The target is ribosome-binding factor A from Gammaproteobacteria.

Target sequence: MRSRQRLYQRPKHFGRELRVADFIQKELADLLRNKVRDPRINASELSVPEVKVSRDLAYADVYVARFLEHPTPTDPTDETVLDVLQRAAGFFRSELAARHSMRTTPELRFHLDRTEAEARRIEELLAQVRRA

Starting antibody Fv, numbered sequentially along each chain: VH: QVQLQQPGTDLVKPGASVKLSCKASGYIIEDYPIHWVKQRPGQGLEWIGNILALLNIINQNEKFKNKATLTVDKSSSTAYMHLSSLTSEDSAVYYCAIKEDSLNYWGQGTTLTVSS VL: DIVMTQSQKFMSTSVGDRVSVTCKASQNVRNLVAWYQQKPGQSPKALIYSASNRYSGVPDRFTGSGSGTDFTLTISDVQSEDLTEYFCEQYSSSLSTFGGGTKLEIK

Predicted starting complex, target first:
């Protein structure tokens, strides 16, 4: 969250990395939903809750949340999913560059965000206890 | 250094099928979109399609939908294009290429001759 | 399908001149155009991507410009080895298309 101490002051370059992060978050979610066909990358079980872009715009740290409603031993591991996403980083970067007019697109680094998946799992367990 | 190796020539009879190969060295082939391009003698370039095996993405020119099938064999680092029901119109040079960001590498092409 | 039109099949020029090869897209392709050089008997060589960016090793005399539907490859100080064929390509969608080509020949 941005500091409120200077709400009426707007430096020309303030928030550039935040605007790029917002764009990347939106467009990667779309790419995962609409372009990817690999069964290891199931868009219904993936989300991109956060993207952080470095101030020099060289890197984007992409946090991916994964939630399996009914996990099985044959499901791909979180590490496998991250490996596929990271190996595809060049492809995703090219697709992002095709969708905006900036001269450069940050290099993508993928990370796992477990917070949302844990919250959903806890809510499901509570619902099961209530039904008993 | 990325290199794409294609056989120089292939001679086949009308009505047959052929599987053209494109072997990548220097990178993991499944991680890059592999493009296929046709060029008839003395003519321009015609895009056939591409394949990104890592994400199971195949895009193909509608003209080649029933002619060409694109696959990747990860274990041999080789991309393949299968051409079916060959006619003299299929006689051409076929290129494979890696095109991603500032990477743009082309194989030397395979000259396919369809002749009785 | 997005059609890429190179309206001049042949262009005459002289060594040392400045020449511009044009390419028109049938719809907006943003800046997602590449330019290729192809010498007889050789595979295409990529010159320009994203309308104006040179690939590594491409001489400064090659410049790309344009956006939207109208694109230009400009060759300044034409050399004898530049007297060959040039193709534009759009890749703004999942389906790529090439222009028909423009052959540069000696005046």
């Amino acid at each position: 969250m941005r500091s409120r101490q200077r709400l009426y002051q707007r430096p020309k370059h303030f928030g550039r990395e935040l605007r790029v992060a917002d764009f990347i978050q939106k467009e990667l979610a779309d790419l995962l939903r609409n372009k990817v066909r690999d069964p290891r990358i199931n868009a219904s079980e993936l989300s991109v809750p956060e993207v952080k872009v470095s101030r020099d715009l060289a890197y984007a740290d992409v946090y991916v949340a994964r939630f399996l409603e009914h996990p099985t031993p044959t499901d791909p591991t979180d590490e496998t999913v991250l490996d596929v996403l990271q190996r595809a980083a060049g492809f995703f970067r090219s697709e992002l560059a095709a969708r905006h007019s900036m001269r450069t697109t940050p290099e993508l680094r993928f990370h796992l965000d477990r917070t949302e998946a844990e919250a959903r799992r806890i809510e499901e367990l509570l619902a099961q206890v209530r039904r008993a | 250094q990325v290199q794409l190796q294609q056989p120089g020539t292939d001679l086949v009879k009308p009505g047959a099928s052929v599987k053209l190969s494109c072997k990548a060295s220097g990178y993991i082939i499944e991680d890059y979109p592999i493009h296929w391009v046709k060029q008839r003698p003395g003519q321009g370039l015609e895009w056939i399609g591409n394949i990104l095996a890592l994400l199971n993405i195949i895009n193909q020119n509608e003209k080649f939908k029933n002619k060409a099938t694109l696959t990747v064999d990860k274990s041999s680092s080789t991309a393949y294009m299968h051409l079916s029901s060959l006619t003299s119109e299929d006689s051409a040079v076929y290129y494979c290429a890696i095109k991603e960001d500032s990477l743009n590498y082309w194989g030397q092409g395979t000259t396919l001759t369809v002749s009785s | 399908d997005i059609v890429m039109t190179q309206s001049q099949k042949f262009m005459s020029t002289s060594v040392g001149d400045r020449v511009s090869v044009t390419c028109k897209a049938s719809q907006n392709v943003r800046n997602l155009v590449a330019w290729y050089q192809q010498k007889p008997g050789q595979s295409p060589k990529a010159l320009i991507y994203s309308a104006s960016n040179r690939y590594s090793g491409v001489p400064d005399r090659f410049t790309g410009s344009g956006s939207g539907t109208d694109f230009t490859l400009t060759i300044s100080d034409v050399q004898s080895e530049d007297l060959t064929e040039y193709f534009c390509e759009q890749y703004s969608s999942s389906l790529s298309t090439f222009g028909g080509g423009t052959k540069l020949e000696i005046k």

All structures and outcomes here are computed predictions, not measurements.

The first candidate, with heavy Leu55 to Val and heavy Asp101 to Asn, is predicted to bind far more weakly than the starting design. Leu55, in CDR-H2, originally rests against target Val36, Ala88 and Phe91, while Asp101, in CDR-H3, hydrogen-bonds to target Ser94. The candidate cannot be placed reliably, so either the shorter side chain or the lost charge could be responsible.

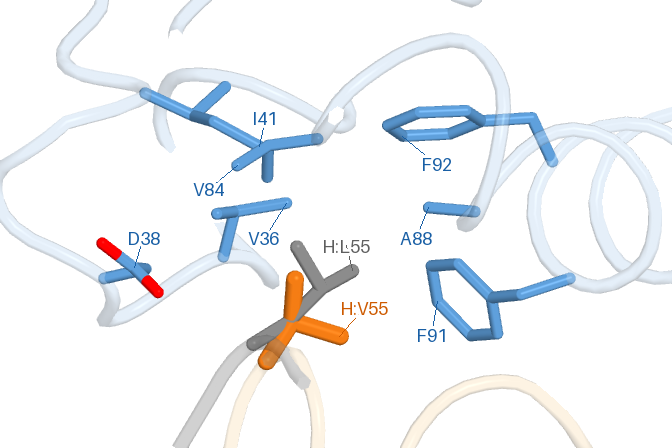
Heavy Leu55 to Val, with the old side chain gray, the new one orange, and target residues including Val36, Ala88 and Phe91 blue. Each close-up shows one of several predicted models, with close polar atoms joined by dashes; the description keeps to bonds found in a majority of the models.

The model suggests that heavy Leu54 to Glu with heavy Leu55 to Tyr greatly hinders recognition. Leu54 lies against target Val84, Arg87 and Ala88 in the starting design. A charge and a bulky ring may suit this largely nonpolar patch poorly, though no dependable structure emerges to show how.

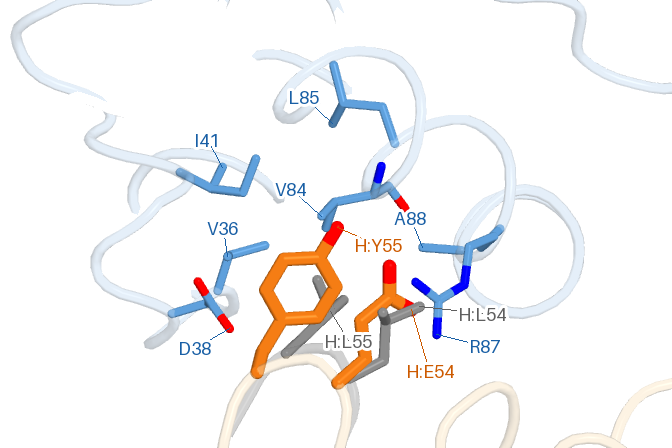
Heavy Leu54 to Glu and Leu55 to Tyr, laid onto the earlier pose near target Val36, Val84, Arg87 and Ala88.

For predicted binding, combining heavy Pro33 to Tyr, heavy Glu100 to Gln and light Arg30 to Asn is highly beneficial. Tyr33, in CDR-H1, reaches target Phe91, whereas proline has no steady contact. Gln100 stays against target Gly90 but loses the hydrogen bond to the Phe91 backbone. In CDR-L1, Asn30 trades a bond to the target Ala98 backbone for contact with Ser101, and neighbouring light Asn31 gains a bond to the target Arg103 backbone. Better coverage of Phe91 may contribute, but the swaps are not separated. All three carry forward.

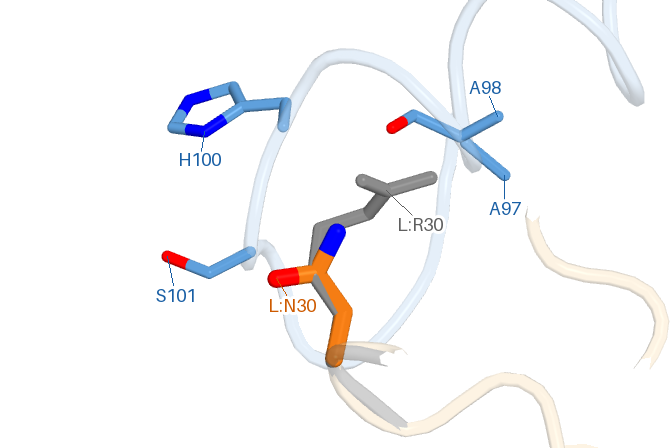
Light Arg30 to Asn near target Ala98 and Ser101, with the old binder laid onto the new pose.

After heavy Asp31 to Glu and light Ser52 to Tyr, modelled binding moves downward from the best design so far. Glu31 retains the salt bridge to target Arg87, while Tyr52, in CDR-L2, replaces a hydrogen bond to target Arg103 with packing. That lost bond is a plausible cost, although the longer acid may also matter.

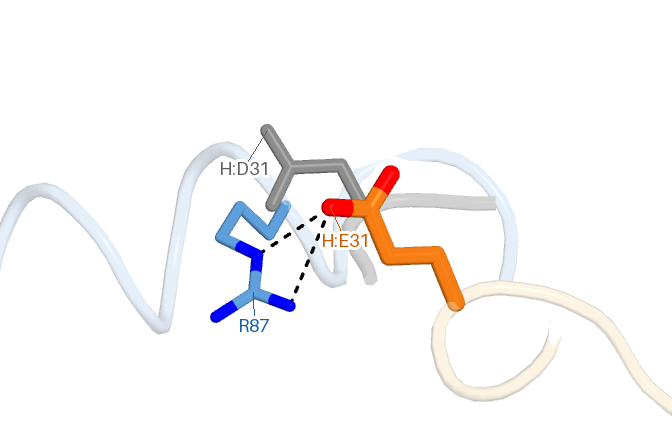
Heavy Asp31 to Glu beside target Arg87.

One would expect the candidate with heavy Ile34 to Thr and light Asn31 to His to bind more tightly than the best design so far. Neither residue at heavy 34 steadily touches the target. His31 shifts the hydrogen bond from the backbone of target Arg103 to that of Met102 and lies against both. Its ring may help by adding surface while remaining polar, though an indirect effect of Thr34 is possible. Both swaps are kept.

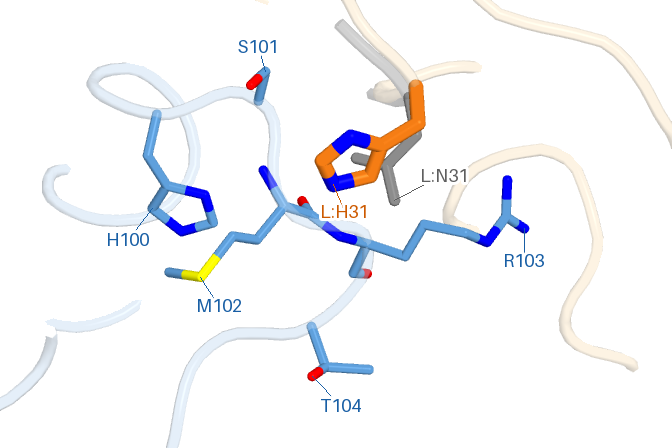
Light Asn31 to His beside target Ser101, Met102 and Arg103.

Heavy Asp31 to Gly with heavy Ile57 to Leu appears severely detrimental to predicted binding. Glycine removes the side chain that pairs with target Arg87, and leucine changes the branching of a residue touching target Phe91. Either could matter, but the resulting pose is too uncertain to tell.

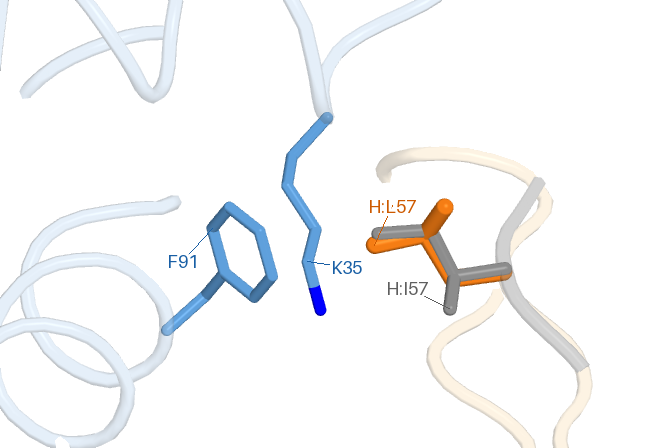
Heavy Ile57 to Leu near target Lys35 and Phe91.

The binder with heavy Leu52 to Phe is predicted to outbind the best design so far. Leucine touches only target Phe91, whereas phenylalanine also reaches Ala88, suggesting that the larger ring covers this nonpolar helix face more fully. Elsewhere, light His31 moves its hydrogen bond to the target Ser101 backbone, and light Ser50 gains one to the target Arg103 backbone. The swap carries forward.

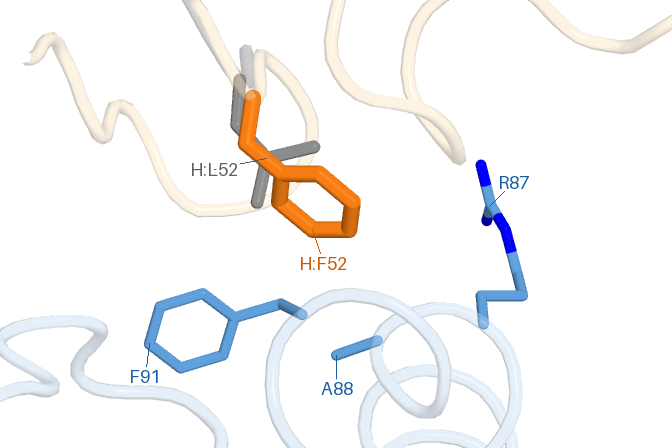
Heavy Leu52 to Phe beside target Arg87, Ala88 and Phe91.

The model suggests that heavy Glu30 to Gln with heavy Leu54 to Ala strongly impairs recognition. Gln30 gives up a salt bridge to target Arg87. Ala54 still touches Arg87 but loses contact with target Ala88 and a backbone hydrogen bond to target Arg40. This candidate alone cannot distinguish those costs.

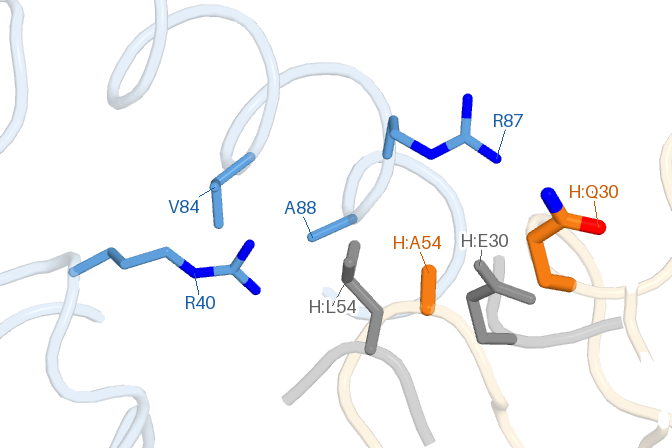
Heavy Leu54 to Ala and Glu30 to Gln near target Arg40, Arg87 and Ala88.

As far as computed binding goes, heavy Leu54 to Trp with light Ser92 to Leu is detrimental. Trp54 keeps leucine's contacts and adds others with target Arg40 and Val84, while light 92, in CDR-L3, only grazes target Ala98 either way. The contacts do not explain the decline.

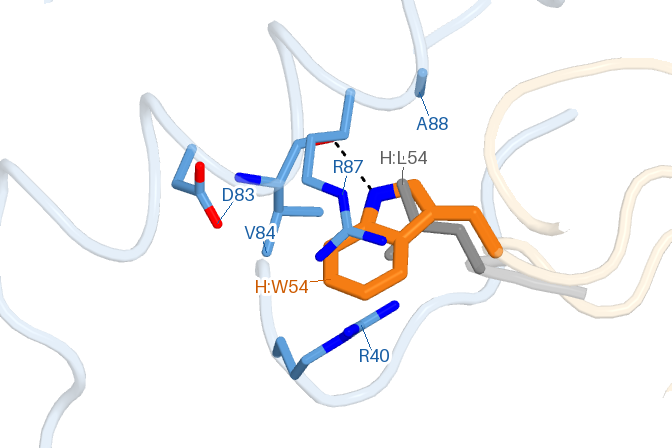
Heavy Leu54 to Trp among target Arg40, Val84, Arg87 and Ala88.

With heavy Glu30 to Gln alone, modelled binding moves neither up nor down appreciably, and the best design so far stands. This position's salt bridge to target Arg87 disappears and therefore seems dispensable. By inference, heavy Leu54 to Ala accounts for most of the earlier pair's large loss.

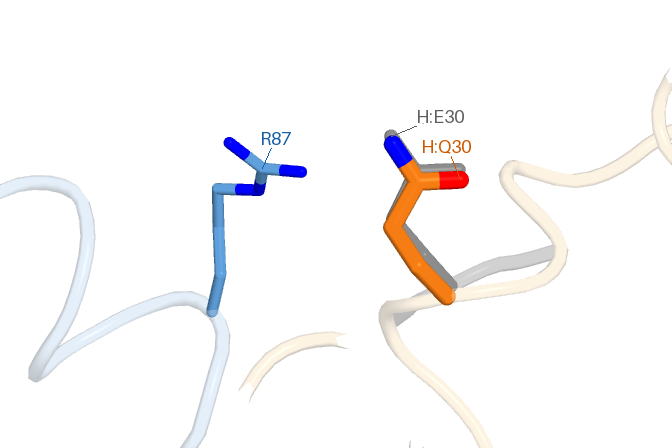
Heavy Glu30 to Gln beside target Arg87.

The candidate with heavy Glu30 to Trp and light His31 to Tyr is expected to bind about as tightly as the best design so far. Trp30 scarcely reaches target Arg87, which now has the like charge of heavy Lys74 nearby. Tyr31 lies against target Met102 and Arg103, but the hydrogen bonds from light 31 and light Ser50 to that loop are lost. Added packing may offset them. Neither swap is kept.

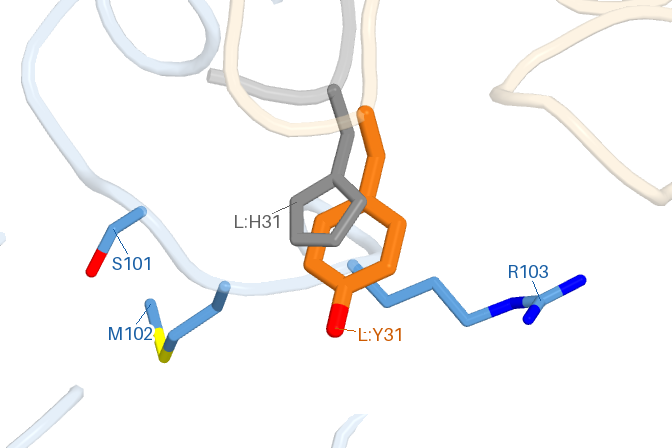
Light His31 to Tyr beside target Ser101, Met102 and Arg103.

Light Ser92 to Tyr appears inconsequential for predicted binding and is not retained. Like serine, tyrosine only brushes target Ala98, consistent with a peripheral position where extra bulk finds little to engage.

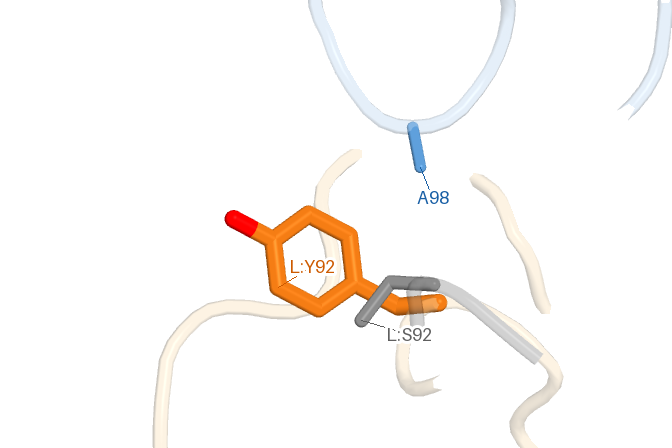
Light Ser92 to Tyr near target Ala98.

The binder with heavy Glu30 to Leu and heavy Tyr33 to Ile roughly matches the best design so far in predicted binding. The salt bridge from position 30 to target Arg87 is again lost, while Ile33 maintains contact with target Phe91. This suggests that position 33 can supply nonpolar surface without being aromatic. Neither swap carries forward.

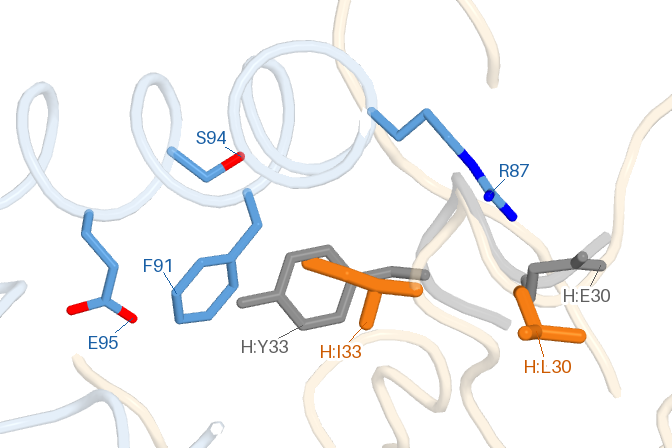
Heavy Tyr33 to Ile and Glu30 to Leu near target Arg87, Phe91 and Ser94.

The model suggests that heavy Phe52 to Tyr with heavy Leu55 to Tyr sharply weakens recognition. Both original residues sit against target Ala88 and Phe91, and Leu55 also meets target Asp38. Crowding or buried hydroxyls could disrupt this patch, but there is no trustworthy pose in which to check.

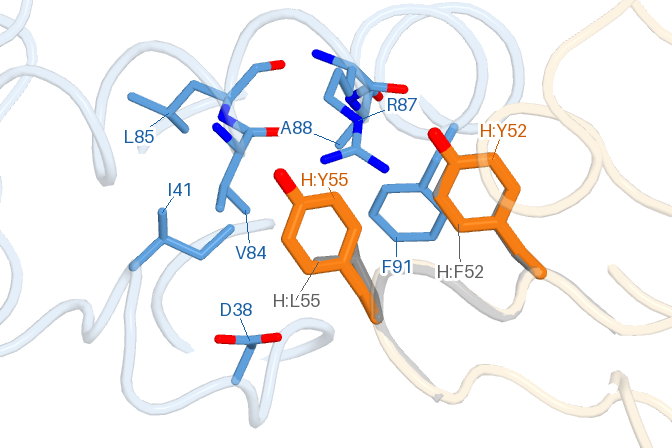
Heavy Leu55 to Tyr and Phe52 to Tyr, laid onto the earlier pose near target Asp38, Ala88 and Phe91.

For predicted binding, the combination of heavy Leu54 to Gln, heavy Gln100 to His and light Ser92 to Ile is highly detrimental. His100 still meets target Gly90, and Ile92 remains at the fringe of target Ala98. Gln54 loses contact with target Ala88, as alanine does, making it a likely but unproven cause.

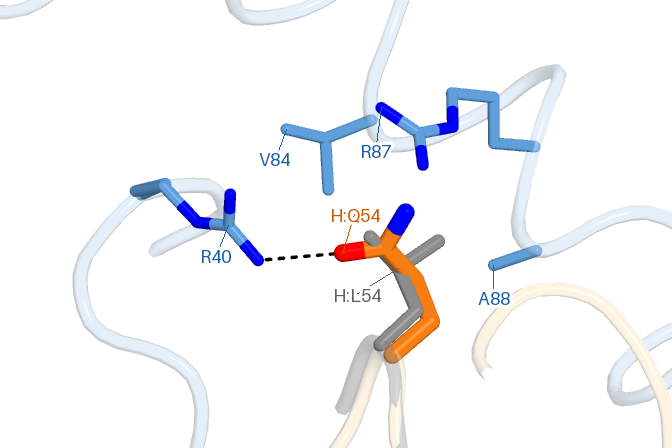
Heavy Leu54 to Gln near target Arg40, Arg87 and Ala88.

The best design overall carries heavy Pro33 to Tyr, Ile34 to Thr, Leu52 to Phe and Glu100 to Gln, with light Arg30 to Asn and Asn31 to His. It has a confidently modelled interface and is predicted to bind far better than the start.

Final sequence: VH: QVQLQQPGTDLVKPGASVKLSCKASGYIIEDYYTHWVKQRPGQGLEWIGNIFALLNIINQNEKFKNKATLTVDKSSSTAYMHLSSLTSEDSAVYYCAIKQDSLNYWGQGTTLTVSS VL: DIVMTQSQKFMSTSVGDRVSVTCKASQNVNHLVAWYQQKPGQSPKALIYSASNRYSGVPDRFTGSGSGTDFTLTISDVQSEDLTEYFCEQYSSSLSTFGGGTKLEIK

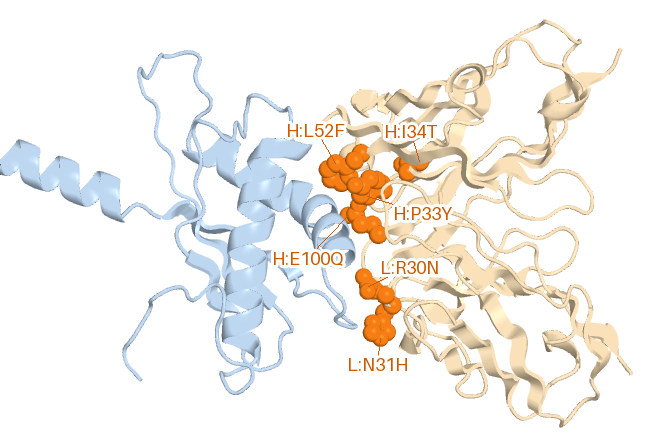
The final complex, with the target pale blue, the binder pale orange, and side chains that differ from the start as orange spheres.

The predictions favor a nonpolar heavy-chain cluster over target Ala88 and Phe91: Phe52, Leu54, Leu55 and Ile57, with tyrosine or isoleucine at 33. Only the gain from Phe52 is isolated by a single swap. Around this core, the favored design pairs heavy Asp31 with target Arg87 and heavy Asp101 with target Arg93, and sets heavy Gln100 against target Gly90. Its light chain engages the target loop from Ser101 to Arg103 through Asn30, a ring at 31, and hydrogen bonds from Ser50 and Ser52.

Heavy 30 tolerates varied side chains, and enlarging light 92 offers no predicted gain. The predictions disfavor small, polar or very bulky residues at heavy 54, valine or tyrosine at heavy 55, and replacing heavy Asp31 or light Ser52, although each of these cautions rests on combined swaps.